Mutating a minibinder against a SOUL heme-binding protein

The target was the SOUL heme-binding protein from Verrucomicrobiota.

Target sequence: MRSSAIFCIFLFTMSLTHAADQAFARTDPGVIEVKTLPAGRLLVCEGEGDYFNQSNSLFRPLFRYIQSHDISMTTPVEARIEPGTMIFWVAADQIEKADESNDEVQVIDVEERTVAAIGKRGGYSQSNFEEARAELLQWIEEREDLEIAGEPYAVYWNGPFVPGPFKKFEVQVEVRR

Starting binder sequence: MSAEEIAQLGYEAFQAFLEVAEDIESEEGEEKLFEQGYQELKEENPEIAQVFLNLYKKWKAQQ

Predicted starting complex, target first:
């Protein structure tokens, strides 16, 4: 009885200590909701043109930045579509390590914001983004109590090693109540 | 899910690791990348994660 309880607690705590930090709670696949994102520090790599044609080239400068500053990878990764932009959140306990921008990566502080979010399962493709975006915008229109306050963007929860059938993403857009 | 599907997905995950690892300049960075990916896979499917881990160990031993 005691051994079983200790074993379960141990497994739970080990799993949490080895998982990548999350900047905010995921909207799970099949859910549409309004939520508040926290204030934080972001690493931003902006390219030219469409995100879906250049994601690898946006990823590399960000990954080099966190490597050179001894910053842990976090989830999620935000993707703005036009101009194509990839964004990493800095873990709250590592903000001091992200103390300067460089030629490729801007360090930006953001305040809390309210978003509408739709959770999906599937690969990080343009067609999946556009389908989820359309569903989210329709849901917002039907509510009549929300005003869109920005452009929709993607939120990618899994790293490149997770197979497509297991990948999870969101589409979000800032809203005002 | 069959053993063959699990092995294939673990192999694909490892191939993706090799592609990203190609751009990493340090062994420490490589190991951090591997560990984070391994823990993520383990949360989704422990059997796929085990295949990924076994392939990584074999690859490291051959370097």
């Amino acid at each position: 009885m005691r051994s079983s309880a200790i074993f379960c607690i141990f497994l739970f705590t080990m799993s949490l200590t080895h998982a990548a930090d999350q900047a905010f709670a995921r909207t799970d696949p099949g859910v549409i909701e309004v939520k508040t994102l926290p204030a934080g520090r972001l690493l931003v790599c902006e390219g030219e043109g469409d995100y879906f044609n250049q994601s690898n080239s946006l990823f590399r400068p960000l990954f080099r930045y966190i490597q050179s500053h001894d910053i842990s990878m976090t989830t999620p990764v935000e993707a703005r579509i036009e101009p194509g932009t990839m964004i990493f959140w800095v873990a709250a306990d590592q903000i001091e390590k992200a103390d300067e921008s460089n030629d490729e990566v801007q360090v930006i502080d953001v305040e809390e914001r309210t978003v509408a979010a739709i959770g999906k399962r599937g690969g990080y493709s343009q067609s999946n983004f556009e389908e989820a975006r359309a569903e989210l915008l329709q849901w917002i229109e039907e509510r009549e109590d929300l005003e869109i306050a920005g452009e929709p963007y993607a939120v990618y929860w899994n790293g490149p090693f997770v197979p497509g059938p297991f990948k999870k993403f969101e589409v979000q857009v800032e809203v005002r109540r | 899910m069959s053993a063959e599907e699990i092995a294939q997905l673990g192999y694909e995950a490892f191939q993706a690791f090799l592609e990203v690892a190609e751009d990493i300049e340090s062994e420490e960075g490589e190991e951090k990348l591997f560990e984070q990916g391994y823990q993520e896979l383990k949360e989704e499917n422990p059997e796929i994660a085990q295949v990924f881990l076994n392939l990584y160990k074999k690859w490291k031993a051959q370097q």

Every structure and every verdict on binding here came from computation, not from experiment.

The first step combined Leu33Gly and Leu41Tyr in the binder's second helix, and the modelled interface deteriorated sharply. Leu33 had rested against target Phe63 and Phe161, and Leu41 against target Val162, but the variant could not be placed reliably on the target. Glycine removes a hydrophobic side chain and tends to weaken a helix, while tyrosine demands extra room, so either could have been responsible.

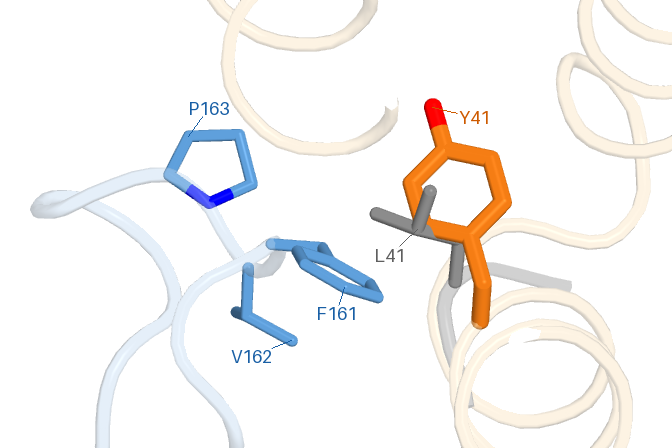
Leu41Tyr overlaid on the earlier pose near target Phe161, Val162 and Pro163, with the old side chain gray, the new one orange and target residues blue. The close-ups each come from a single predicted structure, whose polar contacts are dashed; a bond that most other predictions lack is treated as absent in the text.

Ile24His, in a binder loop, left the modelled interface essentially unchanged. Isoleucine had touched Phe63 and Gln67 on a target helix, and histidine retained only Phe63. The Gln67 contact therefore seemed dispensable, but the starting sequence remained the best design so far.

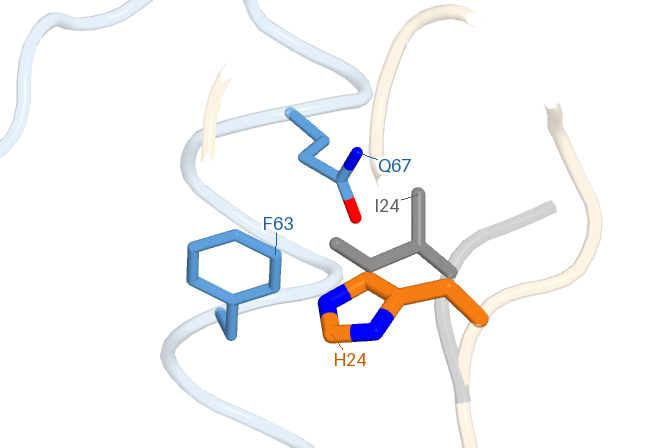
Ile24His beside target Phe63 and Gln67.

With Leu33Val in the second helix and Ile48Glu in the third, the modelled interface deteriorated greatly. The original side chains had met aromatic rings of the target, Leu33 at Phe63 and Phe161 and Ile48 at Phe166, and no dependable arrangement emerged for their replacements. Valine may have been too short, or glutamate too polar for its neighbor; the step did not separate the two.

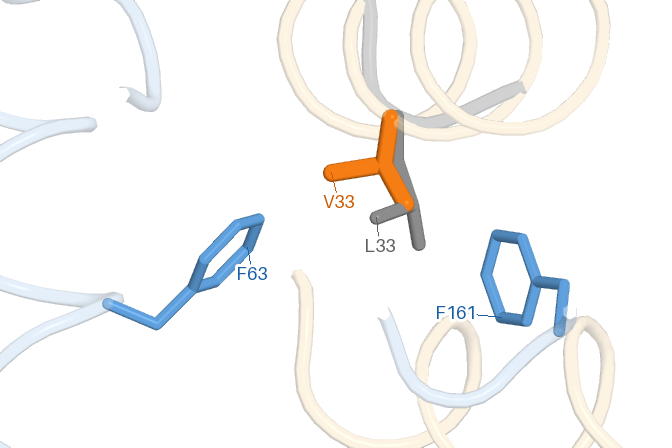
Leu33Val superimposed on the earlier pose, with target Phe63 and Phe161.

Glu40Tyr, in the second helix, made the modelled interface deteriorate. The glutamate had formed hydrogen bonds to Asn158 and the backbone of Gly159 in a target loop, while lying against Asn158 and Val162 of the same loop. The variant's position was uncertain, but a bulky phenol probably could not reproduce the bonding geometry of a carboxylate.

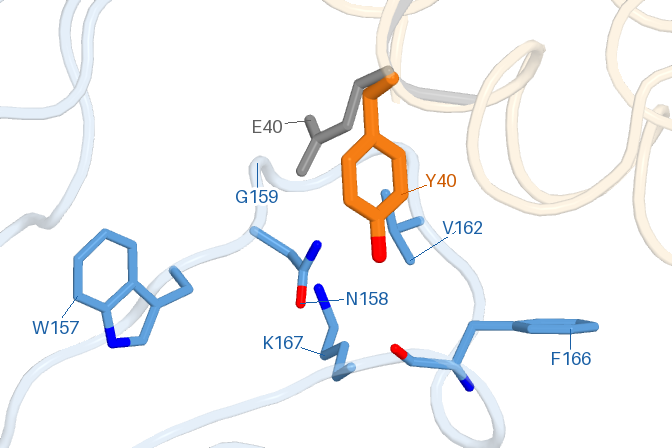
Glu40Tyr on the earlier pose, among target residues including Asn158, Gly159 and Val162.

Pairing Phe17Arg in the first helix with Glu44Asp in the second brought a large deterioration in the modelled interface. Binder Phe17 had contacted target Phe161, and Glu44 had lain against target Phe166 while forming a salt bridge with target Lys168. The variant had no convincing placement. Both the new charge at position 17 and the shorter reach at position 44 were plausible causes.

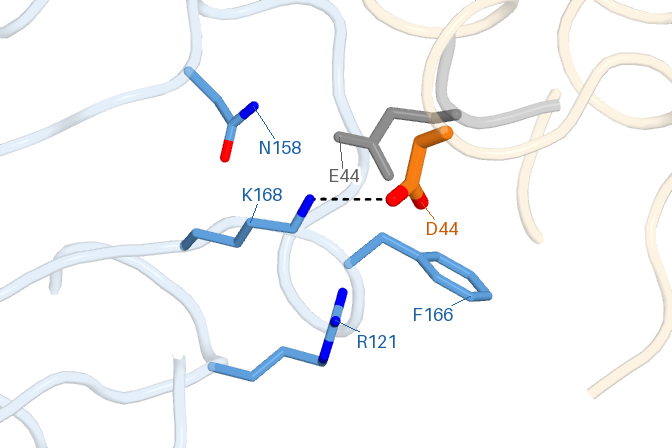
Glu44Asp with target Arg121, Asn158, Phe166 and Lys168.

After Phe52Tyr, in the third helix, the modelled interface deteriorated. Phe52 was among the binder side chains gathered around target Phe161, and adding a hydroxyl left the complex poorly defined. The polar group may have been crowded there, or buried without a hydrogen-bonding partner.

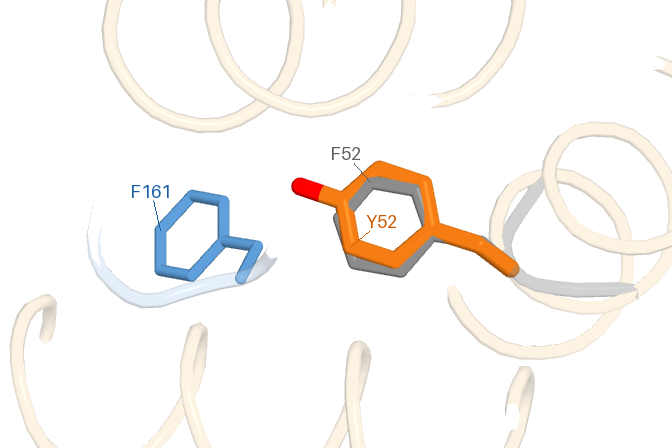
Phe52Tyr laid over the earlier pose beside target Phe161.

Phe17Arg was then tried alone, and the modelled interface deteriorated severely. Without the ring that had met target Phe161, the binder again lacked a reliable position, presumably because a charged side chain suited this hydrophobic cluster poorly. The mutation was thus enough to account for the earlier result with Glu44Asp, whose own effect remained unknown.

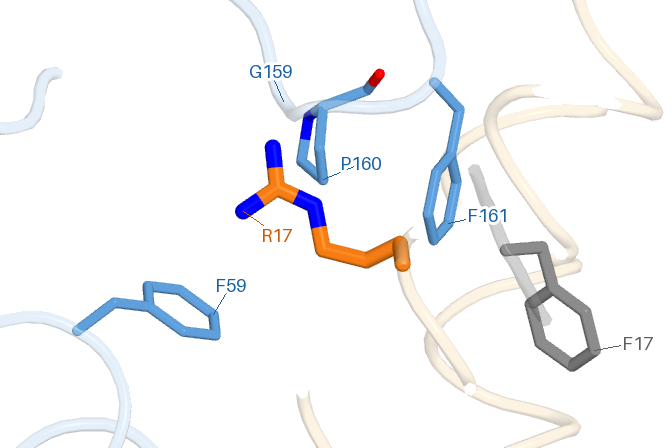
Phe17Arg on the earlier pose, with target Phe59, Gly159, Pro160 and Phe161.

Phe17Met, at the same site, also caused the modelled interface to deteriorate, though less drastically. Methionine still reached target Phe161, as phenylalanine had. Hydrophobic contact alone was apparently insufficient, and a flat, rigid ring may have fitted better than a flexible chain.

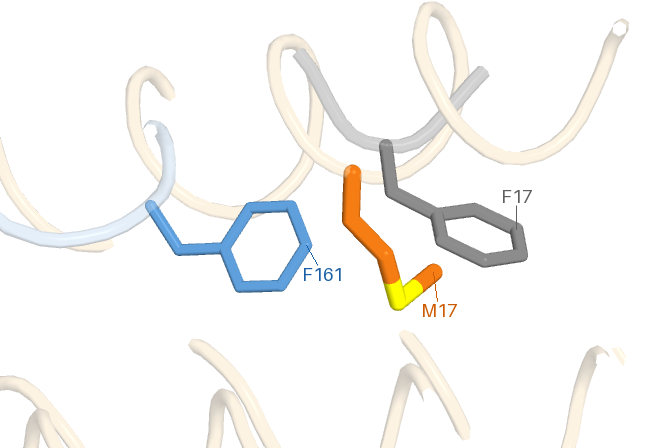
Phe17Met next to target Phe161.

With Asn45His, in the loop between the second and third helices, the modelled interface improved. Asparagine had made no lasting contact with the target, whereas histidine settled against target Phe166. Binder Ile48 lost its own contact with that ring, but the pairing of imidazole and phenyl seemed to outweigh the loss. This variant became the best design so far.

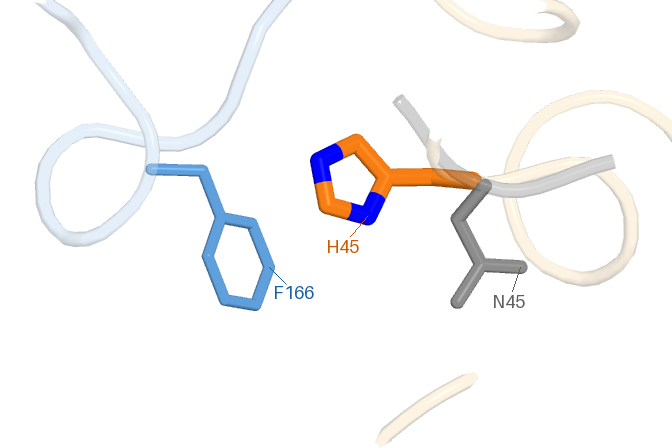
Asn45His alongside target Phe166.

Adding Leu41Ile and Glu43Gln, both in the second helix, improved the modelled interface again, and both were carried forward with His45. Leucine had touched target Val162, while isoleucine touched both Val162 and Phe161, and binder Ile48 regained target Phe166. Position 43 had no persistent target contact before or after. Isoleucine's different branching may have helped, as may removing the charge at position 43; neither mutation was tested alone.

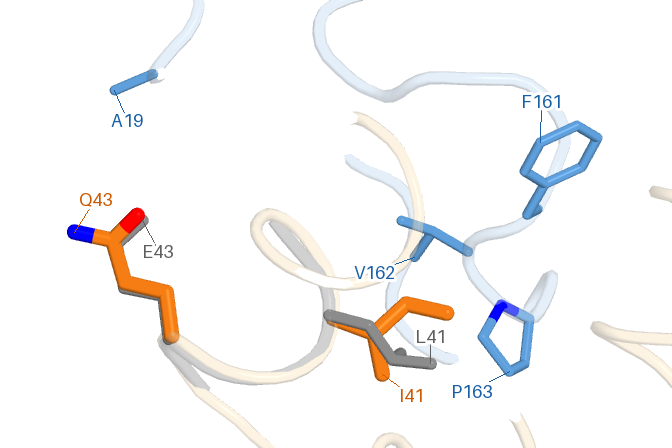
Leu41Ile and Glu43Gln, with target Ala19, Phe161, Val162 and Pro163.

Ala13Arg, in the first helix, produced a steep deterioration in the modelled interface. The alanine had sat against target Phe161, and the arginine variant found no well-defined position. A site so close to the target probably had little room for a long, charged side chain.

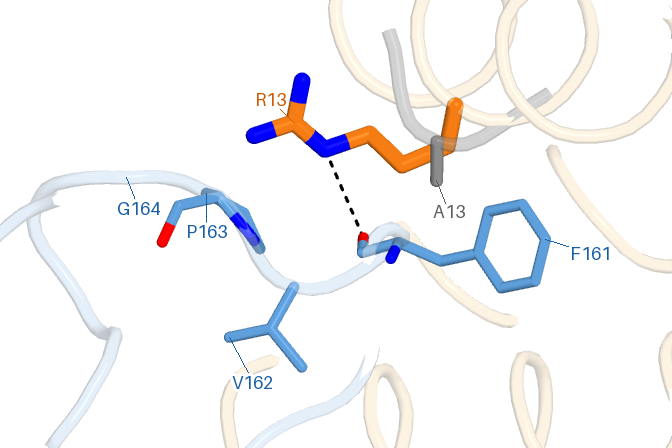
Ala13Arg near target Phe161, Val162, Pro163 and Gly164.

Under Phe17Tyr the modelled interface held about level, and the mutation was not retained. Tyrosine met target Phe161 as phenylalanine had, supporting the idea that the aromatic ring mattered at this first-helix site. A hydroxyl was thus tolerated at binder position 17 though it had been costly at position 52, even with both facing the same target residue.

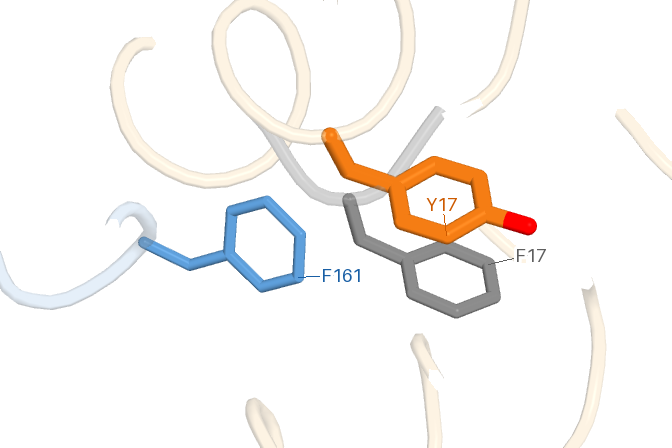
Phe17Tyr with target Phe161.

The next step joined Leu33Trp with Ile41His in the second helix, and the modelled interface deteriorated greatly. Leu33 had spanned target Phe63 and Phe161, and Ile41 target Phe161 and Val162; no trustworthy complex was obtained with the new pair. Tryptophan's bulk or histidine's polarity might have disturbed the packing around target Phe161.

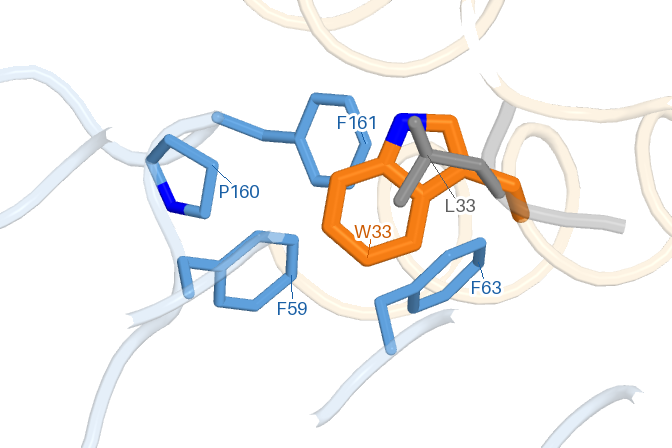
Leu33Trp among target Phe59, Phe63, Pro160 and Phe161.

Phe17Ile, back in the first helix, led to a large deterioration of the modelled interface. Where phenylalanine had engaged target Phe161, isoleucine left the binder without a dependable placement. Although hydrophobic, isoleucine is shorter and branches close to the backbone, so it may have lacked both the flat face of a ring and the reach of methionine.

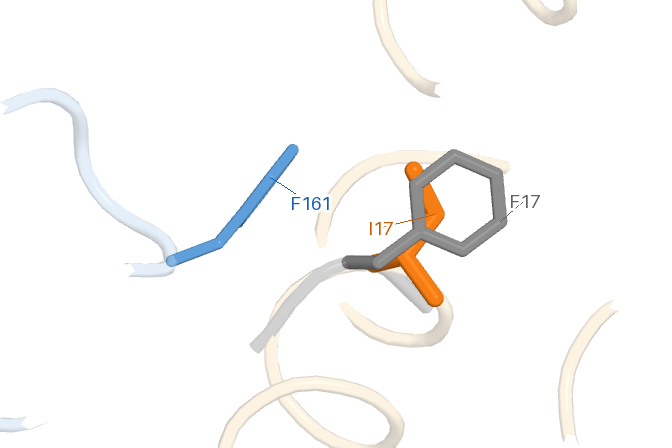
Phe17Ile superimposed on the earlier pose near target Phe161.

Asp23Glu, in the loop after the first helix, made no appreciable difference to the modelled interface. Both acids lay against target Arg60 and formed a salt bridge with it, and glutamate added a backbone hydrogen bond to that arginine and a contact with target Asn56. The binder shifted, bringing its Val20 to target Pro160 and its Glu25 into a salt bridge with target Arg64, while its Glu44 lost the bridge to target Lys168. Gains and losses apparently balanced, and Asp23 stayed.

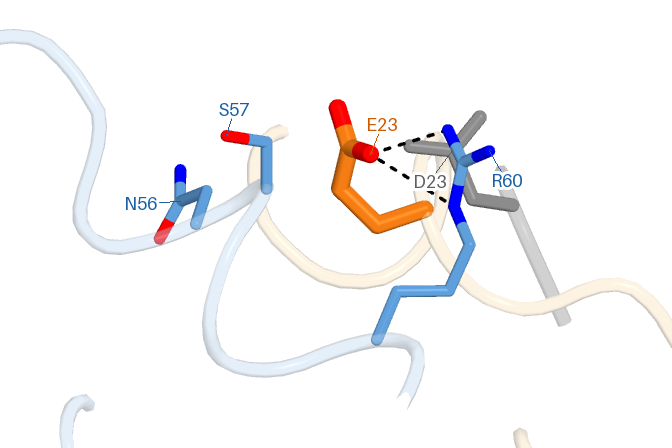
Asp23Glu beside target Asn56, Ser57 and Arg60.

When Glu40Ser was introduced in the second helix, the modelled interface deteriorated sharply. Serine kept the hydrogen bond to the backbone of target Gly159 but lost the one to target Asn158, along with the packing against target Asn158 and Val162. Elsewhere, binder Lys32 reached target Gln67, and binder Phe52 parted from target Phe161. Together with the tyrosine result, this suggested that the site needed glutamate's combination of length and hydrogen bonding.

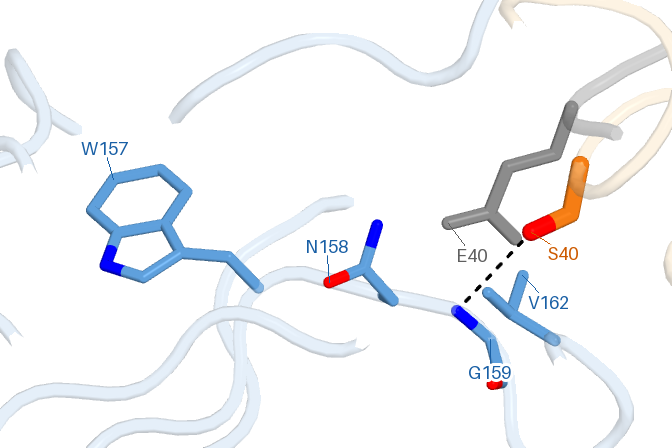
Glu40Ser with target Trp157, Asn158, Gly159 and Val162.

Glu44Leu, at the end of the second helix, improved the modelled interface. In the best design so far, the glutamate had offered only its salt bridge to target Lys168. Leucine gave that up and nestled against target Val162 and Phe166, and the binder moved so that its Leu9 exchanged target Phe166 for Pro165. A well-fitted cover for this nonpolar surface was probably worth more than an ion pair competing with water. Leu44 was carried forward.

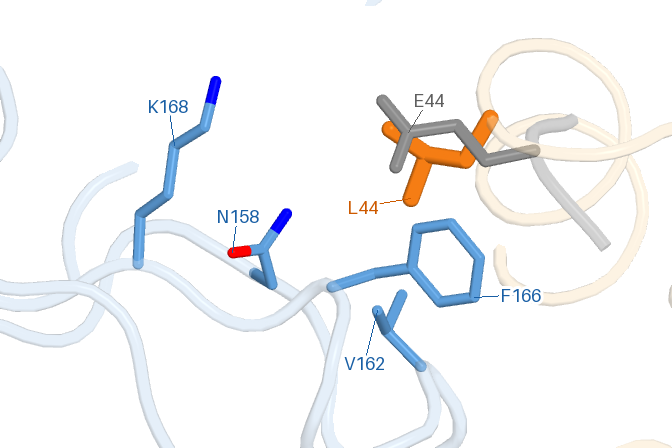
Glu44Leu among target Asn158, Val162, Phe166 and Lys168.

Leu33Phe and Ile41Phe came together in the second helix, and the modelled interface deteriorated severely. Position 33 kept target Phe63 and Phe161 but lost target Phe59, which the leucine had by then reached, and position 41 traded target Phe161 and Val162 for Pro163. As the binder shifted, its Ala13 gained target Phe161 and its Val20 moved from that ring to target Phe63, while its Leu9 and Leu44 lost target Pro165 and Phe166, respectively. One or both larger side chains may have pushed the binder out of register.

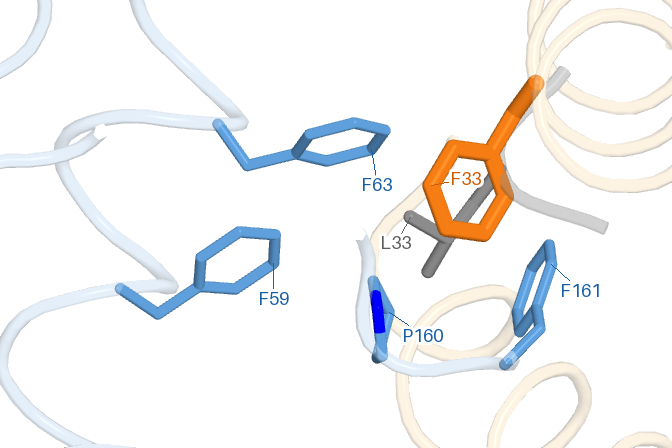
Leu33Phe near target Phe59, Phe63, Pro160 and Phe161.

Following Leu44Phe, in the same helix, the modelled interface deteriorated greatly. Phenylalanine touched target Val162 and Phe166 as leucine had, but binder Met1 lost target Phe166 and binder Ala16 lost target Phe161. The ring may have been too bulky, although these contacts did not fully explain the size of the effect.

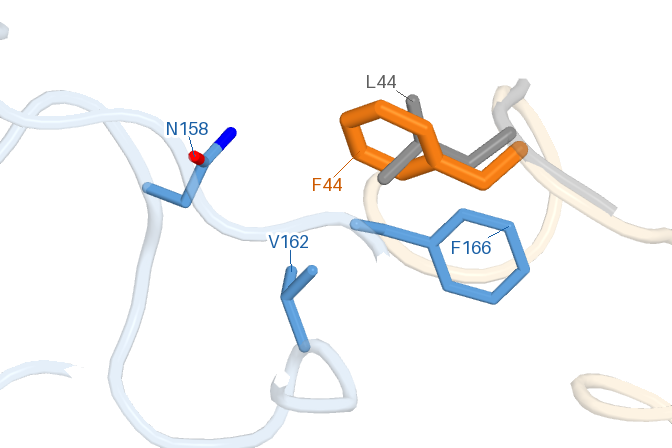
Leu44Phe beside target Asn158, Val162 and Phe166.

The best design overall carried Leu41Ile, Glu43Gln, Glu44Leu and Asn45His. Its modelled interface was greatly improved over the start and was predicted with confidence.

Final binder sequence: MSAEEIAQLGYEAFQAFLEVAEDIESEEGEEKLFEQGYQEIKQLHPEIAQVFLNLYKKWKAQQ

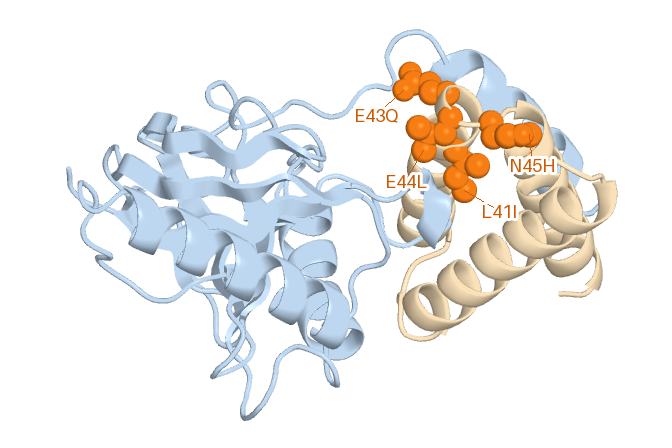
The whole final complex, with the target pale blue, the binder pale orange and the side chains that differ from the start as orange spheres.

The predictions favored a binder that surrounded target Phe161 with closely fitted hydrophobic side chains, here Ala16, Phe17, Val20, Leu33, Ile41 and Phe52. Binder position 17 did best with phenylalanine or tyrosine, and position 52 preferred phenylalanine to tyrosine. Medium aliphatic residues appeared to suit positions 33 and 41, though these were changed only in double mutations. Around target Phe166, the models preferred leucine at 44 and histidine at 45, alongside binder Met1 and Ile48. Among polar contacts, they favored keeping Glu40 bonded to target Asn158 and Gly159, and accepted either acid at 23 opposite target Arg60. They argued against arginine at 13 or 17, methionine or isoleucine at 17, serine or tyrosine at 40, phenylalanine at 44, and rings at 33 and 41 together.